The target is a sporulation protein from Bacillales, or possibly one domain of it: MDKTLGYLREILSNYNDGHNEGRQIYHKLSEGNFTSEGDFVRHLNQKEINFLNKILPNEINYAKEEQDEKRAHELNEVFELLY

The starting binder is an antibody Fv, with a heavy and a light variable domain: VH: QVQLQESGPGLVAPSQSLSITCTVSGFSLTKKGYNWVRQPPGKGLEWLGMILVLGSIFYNSALKSRLSISKDNSKSQVFLKMNSLHTDDTARYYCARNNNPIMVYWGQGTTVTVSS VL: DIVLTQSPASLSASVGETVTITCRASGNIDDELAWYQQKQGKSPQLLVYYASNLADGVPSRFSGSGSGTQYSLKINSLQPDDFGSYYCQHESLPPTFGGGTKLEIK

The two are predicted to dock like this:
Amino acid sequence: MDKTLGYLREILSNYNDGHNEGRQIYHKLSEGNFTSEGDFVRHLNQKEINFLNKILPNEINYAKEEQDEKRAHELNEVFELLY
Amino acid sequence: QVQLQESGPGLVAPSQSLSITCTVSGFSLTKKGYNWVRQPPGKGLEWLGMILVLGSIFYNSALKSRLSISKDNSKSQVFLKMNSLHTDDTARYYCARNNNPIMVYWGQGTTVTVSS
Amino acid sequence: DIVLTQSPASLSASVGETVTITCRASGNIDDELAWYQQKQGKSPQLLVYYASNLADGVPSRFSGSGSGTQYSLKINSLQPDDFGSYYCQHESLPPTFGGGTKLEIK
């Protein structure tokens, strides 16, 4: 699995309860053979994009607050592809 | 400085197609997505669709069957095509850069009149 | 899709007055709401994003507020340059617009 997508899948594991889009994206990452975050993003539907746009700013901020600069950077790489 | 400029046919007959080009300067198309929005005379704004930075496309569901959005990164152009025109499609058509989730940079718009 | 209902559809006010325009969403949008100003014959311009953040260069006499399904744009001390139409927008796909509010300066 691509390293960037590994960080994304890890944070998505926190959204399994009550979040259909979180579970859908988690499964897509786990079962897909995506070689890059760009390849993955091109397979997202509208609801999945909306969900990621909602959670990624908070998760990036949280990583920065924990001084986990690598995680913050990798999550931001995904976020910029949803533009 | 980012600038967007729409160009289109002006006057089109009903049942024909329109094609509008948005030319972008001062910014690379590979960094942001673009929206198409229209405004009939004296009426409000209606979102038509968008193309994201990596080429994913989303449409207004009511108009989806008649719309096609594409882009050419090498020419810095975003395209809108609408088929099966009705007089109700008379509007000013805008392109606007997606600054997720808002639209900060807009073109001047181009007026398309659908009339016999 | 979220439906945004603006009110009033139009209003007239004098220079120096304070006005409030409202936008009601058909469901909770969690402050994902932008406001745009459109002067006659011009393109829309962003005023407010995330319900309450002023866009760059917007005078502080503009303010956005609200939560859940109810949002407002307030314009203090109206200037002649404030004449035009105002639109709210849901900051999510699909980015639906409200029907607009036309502000006429007496």

The site spans the target's mostly helical stretch from G38 to K54 and the end of its sequence, around L81 and Y83. The heavy chain reaches both regions, while the light chain meets Q46, I49, N50 and K54. Residues are numbered sequentially along each chain. Every structure and outcome here is computed, and none rests on a binding measurement. Each step is compared with the working design, the best one up to that point.

What does heavy-chain F58->L do? The phenylalanine, in CDR-H2, rests against target N45, Q46 and I49.

Result: The modelled interface deteriorates sharply, and no reliable pose emerges. Leucine is still hydrophobic, but it may lack the broad, flat face this patch calls for.

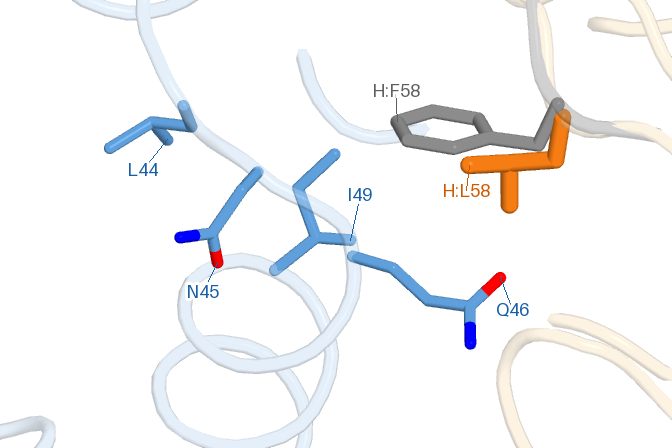
Heavy-chain F58->L overlaid on the earlier pose near L44, N45, Q46 and I49, with the old side chain gray, the new one orange and target residues blue. The close-ups each come from a single predicted structure, whose polar contacts are dashed; the text follows the consensus of the predictions, so the two can differ.

How does heavy-chain L54->E fare? This CDR-H2 leucine nestles among target G38, V41, R42 and L81.

Result: It underperforms badly in silico, with no trustworthy pose. Glutamate could in principle pair with R42, but burying a charge beside V41 and L81 probably costs too much.

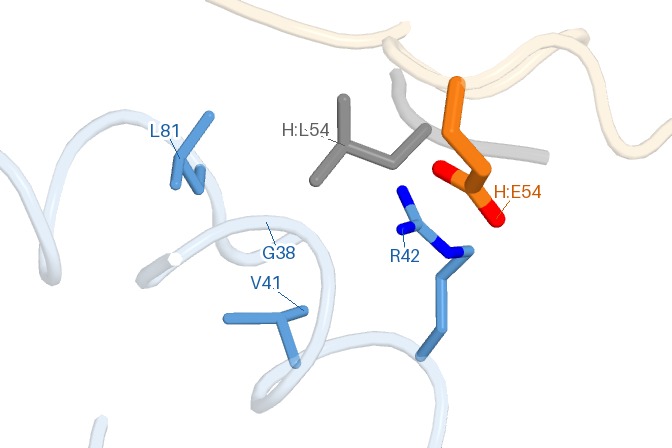
Heavy-chain L54->E with target G38, V41, R42 and L81.

What happens with light-chain D30->N? The aspartate, in CDR-L1, forms a salt bridge with target K54.

Result: The modelled interface deteriorates severely, and the complex cannot be placed with confidence. Asparagine keeps nearly the same shape without the charge, which suggests that the attraction to K54 matters.

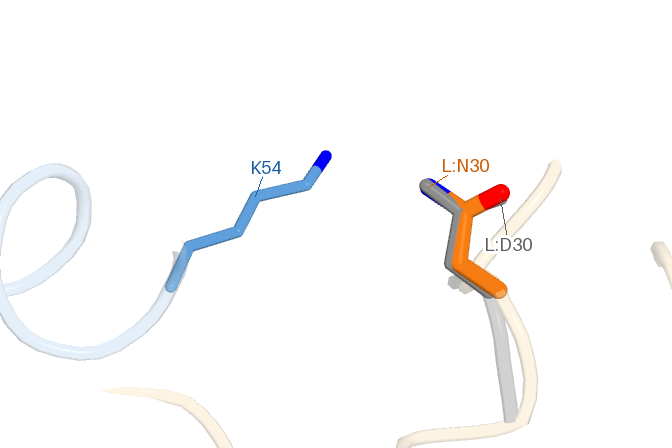
Light-chain D30->N overlaid on the earlier pose beside target K54.

What about heavy-chain L52->T? This CDR-H2 leucine only grazes target I49, L82 and Y83.

Result: The modelled interface improves, and the mutation enters the working design. The threonine sits against target Y83, as heavy-chain M50 now does too. Heavy-chain K32 trades Y83 for a salt bridge with target E80, and heavy-chain N100 moves its hydrogen bond from target N53 to the backbone of F79. A shorter side chain may let Y83 settle more snugly.

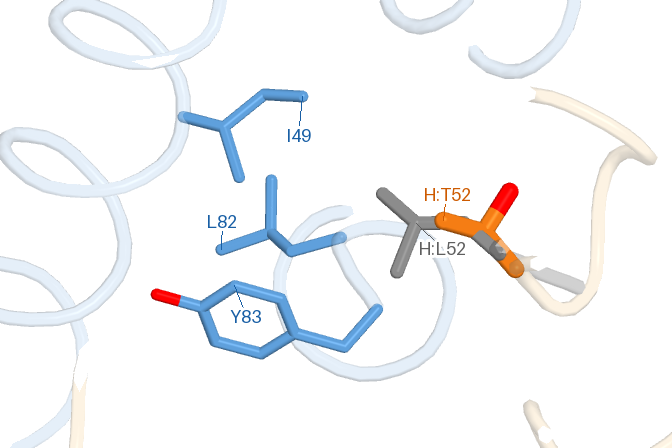
Heavy-chain L52->T with target I49, L82 and Y83.

What comes of heavy-chain N100->G? Besides its hydrogen bond to the target's F79 backbone, this CDR-H3 asparagine leans on F79 and Y83.

Result: The variant outperforms the working design in silico and replaces it, so both L52->T and N100->G go forward. Glycine merely brushes Y83. The new salt bridge to E80 disappears, as do backbone hydrogen bonds from heavy-chain G33 to target Y83 and from light-chain L93 to target Q46. These losses do not explain the gain, though glycine may relieve crowding or strain in the loop.

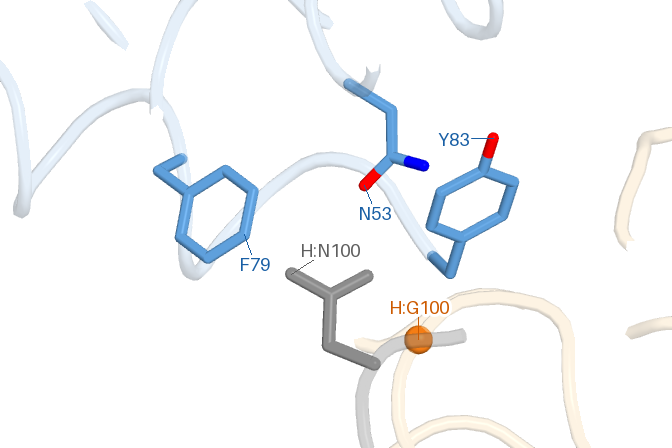
Heavy-chain N100->G with target N53, F79 and Y83.

What is the effect of heavy-chain L29->V? The leucine, in CDR-H1, has no lasting contact with the target.

Result: The modelled interface is essentially unchanged, and the working design keeps leucine. Valine does not engage the target either, so this conservative swap probably goes unfelt at the site.

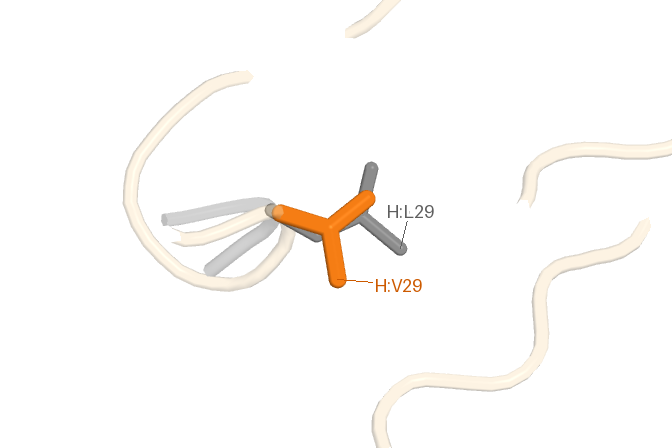
Heavy-chain L29->V, with no target residue near enough to draw.

Where does light-chain S92->F lead? The serine, in CDR-L3, makes a hydrogen bond to target N50.

Result: It underperforms by a wide margin in silico. The ring lies against target N50 and K54, light-chain E32 and the backbone of E91 gain hydrogen bonds to target N53, and light-chain L93 picks up target I49. These additions apparently cannot make up for replacing a small hydrogen-bonding group with a bulky ring on a polar surface.

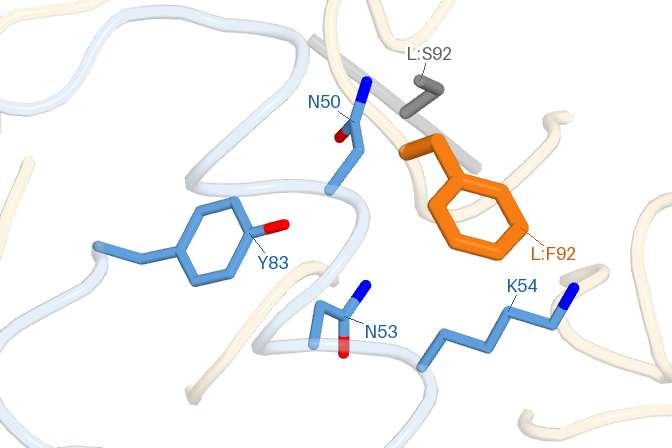
Light-chain S92->F with target N50, N53, K54 and Y83.

How does heavy-chain L54->F play out? The leucine still sits among target G38, V41, R42 and L81.

Result: The modelled interface deteriorates greatly. Phenylalanine keeps three of those neighbours and adds a backbone hydrogen bond to R42, and heavy-chain K32 regains target E80, but contact with V41 is lost. Together with the glutamate variant, this suggests a spot that selects for both shape and hydrophobicity.

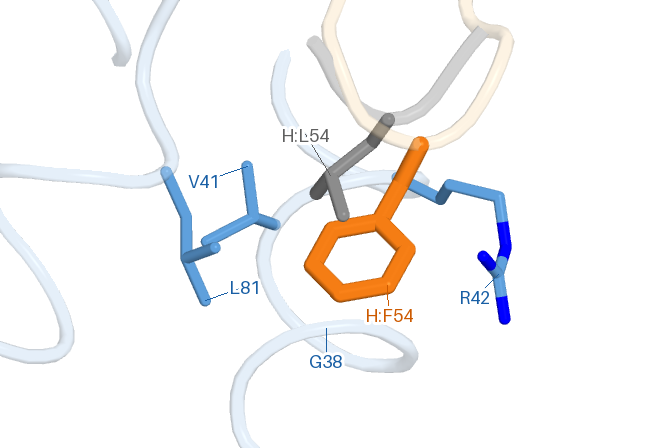
Heavy-chain L54->F with target G38, V41, R42 and L81.

What does heavy-chain L54->E do now that T52 and G100 are in place? The leucine's target partners remain G38, V41, R42 and L81.

Result: Once again it underperforms heavily in silico and yields no dependable pose. A charge seems to suit this spot poorly in either background.

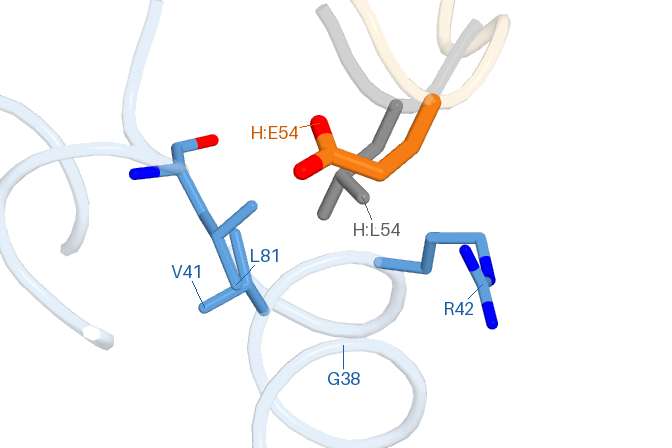
Heavy-chain L54->E overlaid on the earlier pose near target G38, V41, R42 and L81.

What follows from light-chain E91->L? This CDR-L3 glutamate makes no persistent contact with the target.

Result: The modelled interface deteriorates markedly. Yet the leucine's backbone and light-chain Y50 both form hydrogen bonds to target N53, and light-chain L93 recovers its backbone bond to target Q46. The contacts leave the decline unexplained; the glutamate may help shape the neighbouring loops.

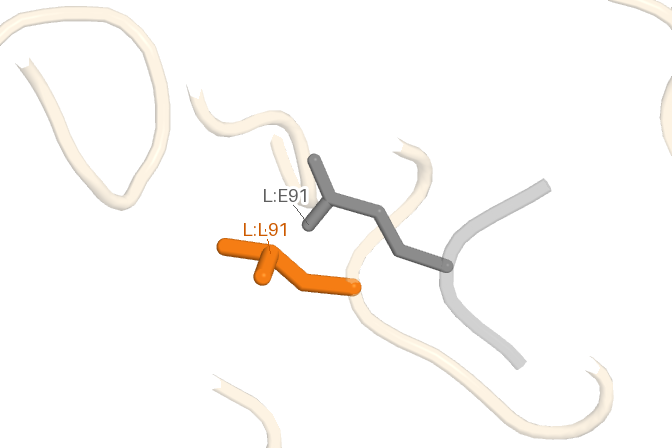
Light-chain E91->L, with no target residue near enough to draw.

What happens with heavy-chain G33->Y? The glycine, in CDR-H1, makes only glancing contact with target Y83.

Result: The variant underperforms drastically in silico, leaving no credible pose. A tyrosine here probably intrudes on the space that the end of the target occupies.

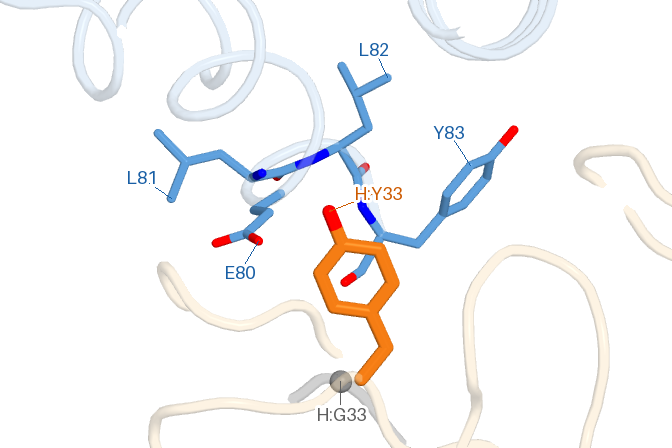
Heavy-chain G33->Y overlaid on the earlier pose near target E80, L81, L82 and Y83.

How does heavy-chain F58->M fare? In the working design, the ring rests on target Q46 and I49.

Result: The modelled interface deteriorates steeply. Methionine holds no stable contact, light-chain S92 and L93 lose their hydrogen bonds to target N50, and L93 leaves target Q46. Meanwhile heavy-chain K32 and G100 engage target E80, and heavy-chain N98 meets target Y83. Without the ring, the binder seems to shift toward the end of the target.

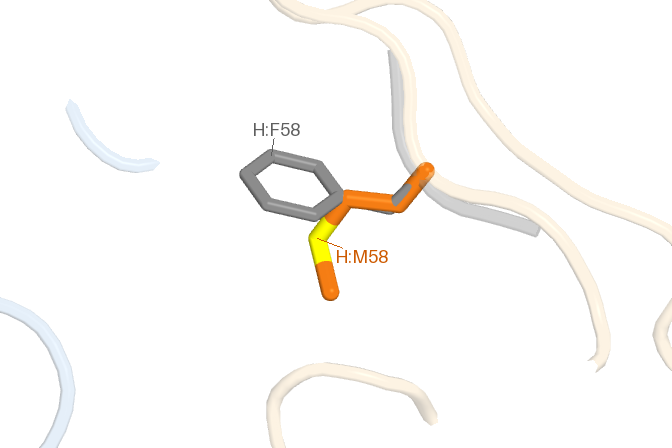
Heavy-chain F58->M, with the earlier binder overlaid on the new pose and no target residue near enough to draw.

And heavy-chain F58->S? This puts a small hydroxyl-bearing side chain where the ring meets target Q46 and I49.

Result: It underperforms substantially in silico. Serine hydrogen-bonds to Q46 and heavy-chain P101 reaches target N53, but position 58 no longer covers I49. With leucine, methionine and serine all falling far short, the aromatic surface looks like the common missing ingredient.

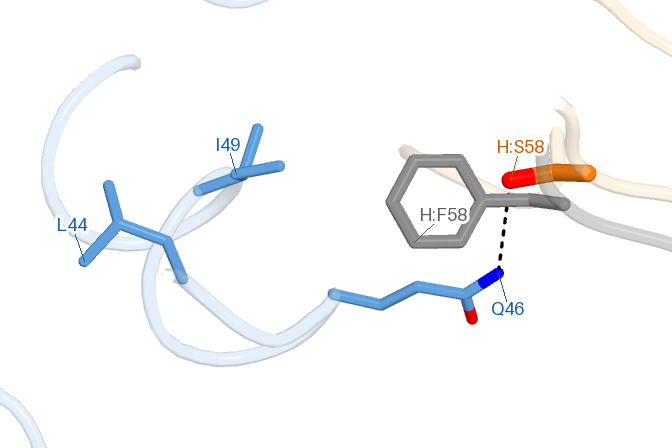
Heavy-chain F58->S with target L44, Q46 and I49.

What is the effect of heavy-chain P101->R? The proline, in CDR-H3, lies against target Y83.

Result: The modelled interface deteriorates considerably. Arginine keeps the contact with Y83 and heavy-chain V53 adds another, so the contacts offer no clear cause. Proline's rigidity may hold the loop in shape, or a positive charge may be unwelcome near target K54.

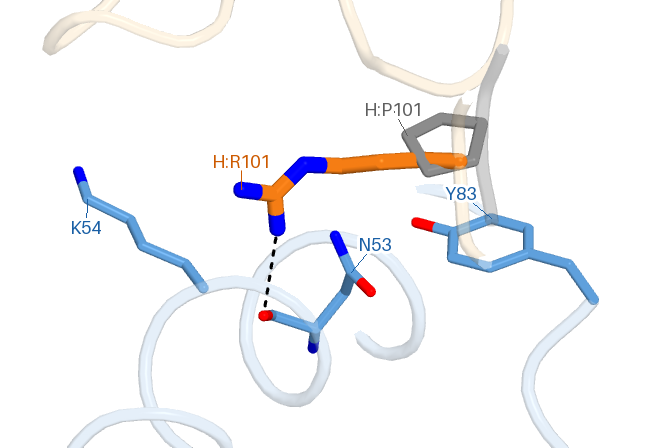
Heavy-chain P101->R with target N53, K54 and Y83.

What comes of heavy-chain V53->F? This CDR-H2 valine touches target L81 and shares a backbone-to-backbone hydrogen bond with Y83.

Result: It underperforms severely in silico, and no convincing pose is found. That hydrogen bond requires the two chains to approach closely, which a large ring may prevent.

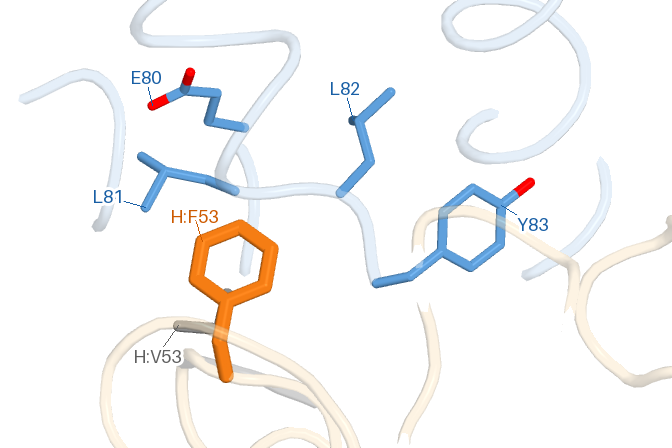
Heavy-chain V53->F overlaid on the earlier pose near target E80, L81, L82 and Y83.

How does heavy-chain G100->V play out? The glycine only skims target Y83.

Result: The modelled interface deteriorates sharply, although valine makes contact with target F79. Asparagine also touched F79 and also trailed glycine, so room or backbone freedom probably counts for more here than that contact.

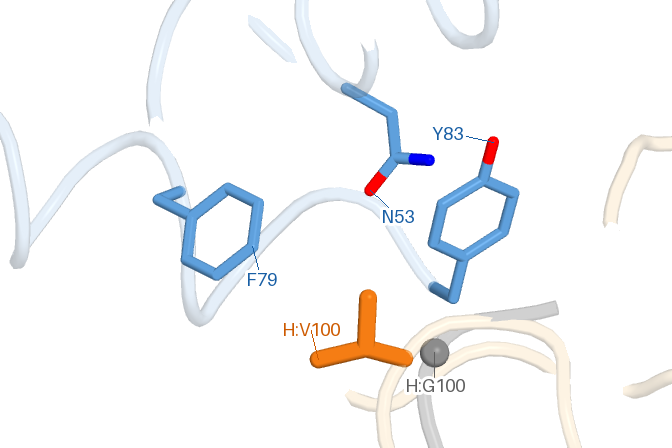
Heavy-chain G100->V with target N53, F79 and Y83.

What about light-chain E32->V? This CDR-L1 glutamate has just a faint contact with target K54.

Result: It underperforms in silico, clearly but not drastically. Valine grazes target N53 and K54, while heavy-chain P101 and light-chain E91 gain contacts with N53 and heavy-chain V53 with Y83. However, heavy-chain F58 loses target I49, and light-chain S92 loses its bond to target N50. Removing a negative charge near K54 may nudge the binder out of position.

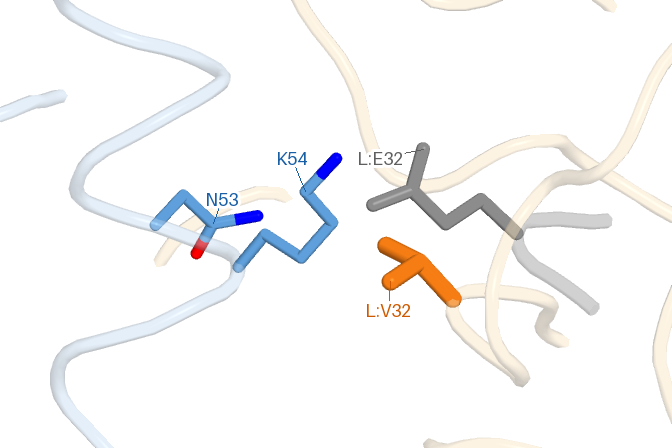
Light-chain E32->V with target N53 and K54.

The best design overall carries heavy-chain L52->T/N100->G. It far outperforms the starting antibody in silico, though its predicted interface is only moderately confident.

Its sequence is: VH: QVQLQESGPGLVAPSQSLSITCTVSGFSLTKKGYNWVRQPPGKGLEWLGMITVLGSIFYNSALKSRLSISKDNSKSQVFLKMNSLHTDDTARYYCARNNGPIMVYWGQGTTVTVSS VL: DIVLTQSPASLSASVGETVTITCRASGNIDDELAWYQQKQGKSPQLLVYYASNLADGVPSRFSGSGSGTQYSLKINSLQPDDFGSYYCQHESLPPTFGGGTKLEIK

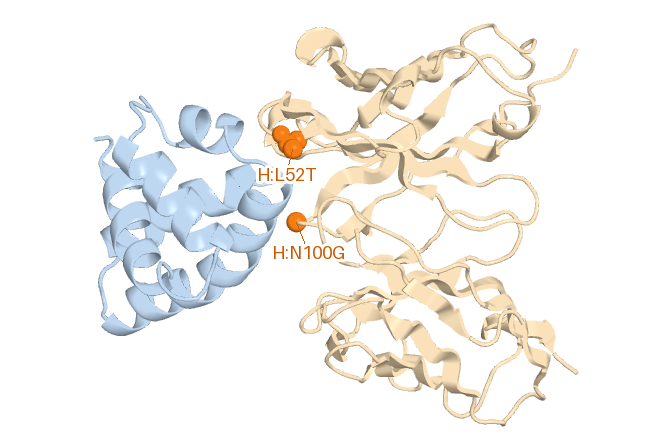
The whole final complex, with the target pale blue, the binder pale orange and the side chains that differ from the start as orange spheres.

For this target, the predictions favor a close fit around Y83, supplied by heavy-chain M50, T52 and P101, light-chain L93 and the backbone of heavy-chain V53. Compact residues do best nearby: threonine at heavy-chain 52, valine at 53, and glycine at 33 and 100. They also favor leucine at heavy-chain 54 against target G38, V41, R42 and L81, and an aromatic ring at heavy-chain 58 over target Q46 and I49.

On the light chain, the favored pattern is more polar: a negative charge at 30 for target K54, and a small hydrogen-bonding residue at 92 that joins the backbone of L93 in holding target N50. Light-chain E32 and E91 appear worth keeping despite little direct contact. The models argue against crowding Y83 or N50, placing a charge or a ring at heavy-chain 54, and giving up the ring at 58 or the proline at 101. Extra contacts alone are a poor guide, since many variants gain some and still fare worse.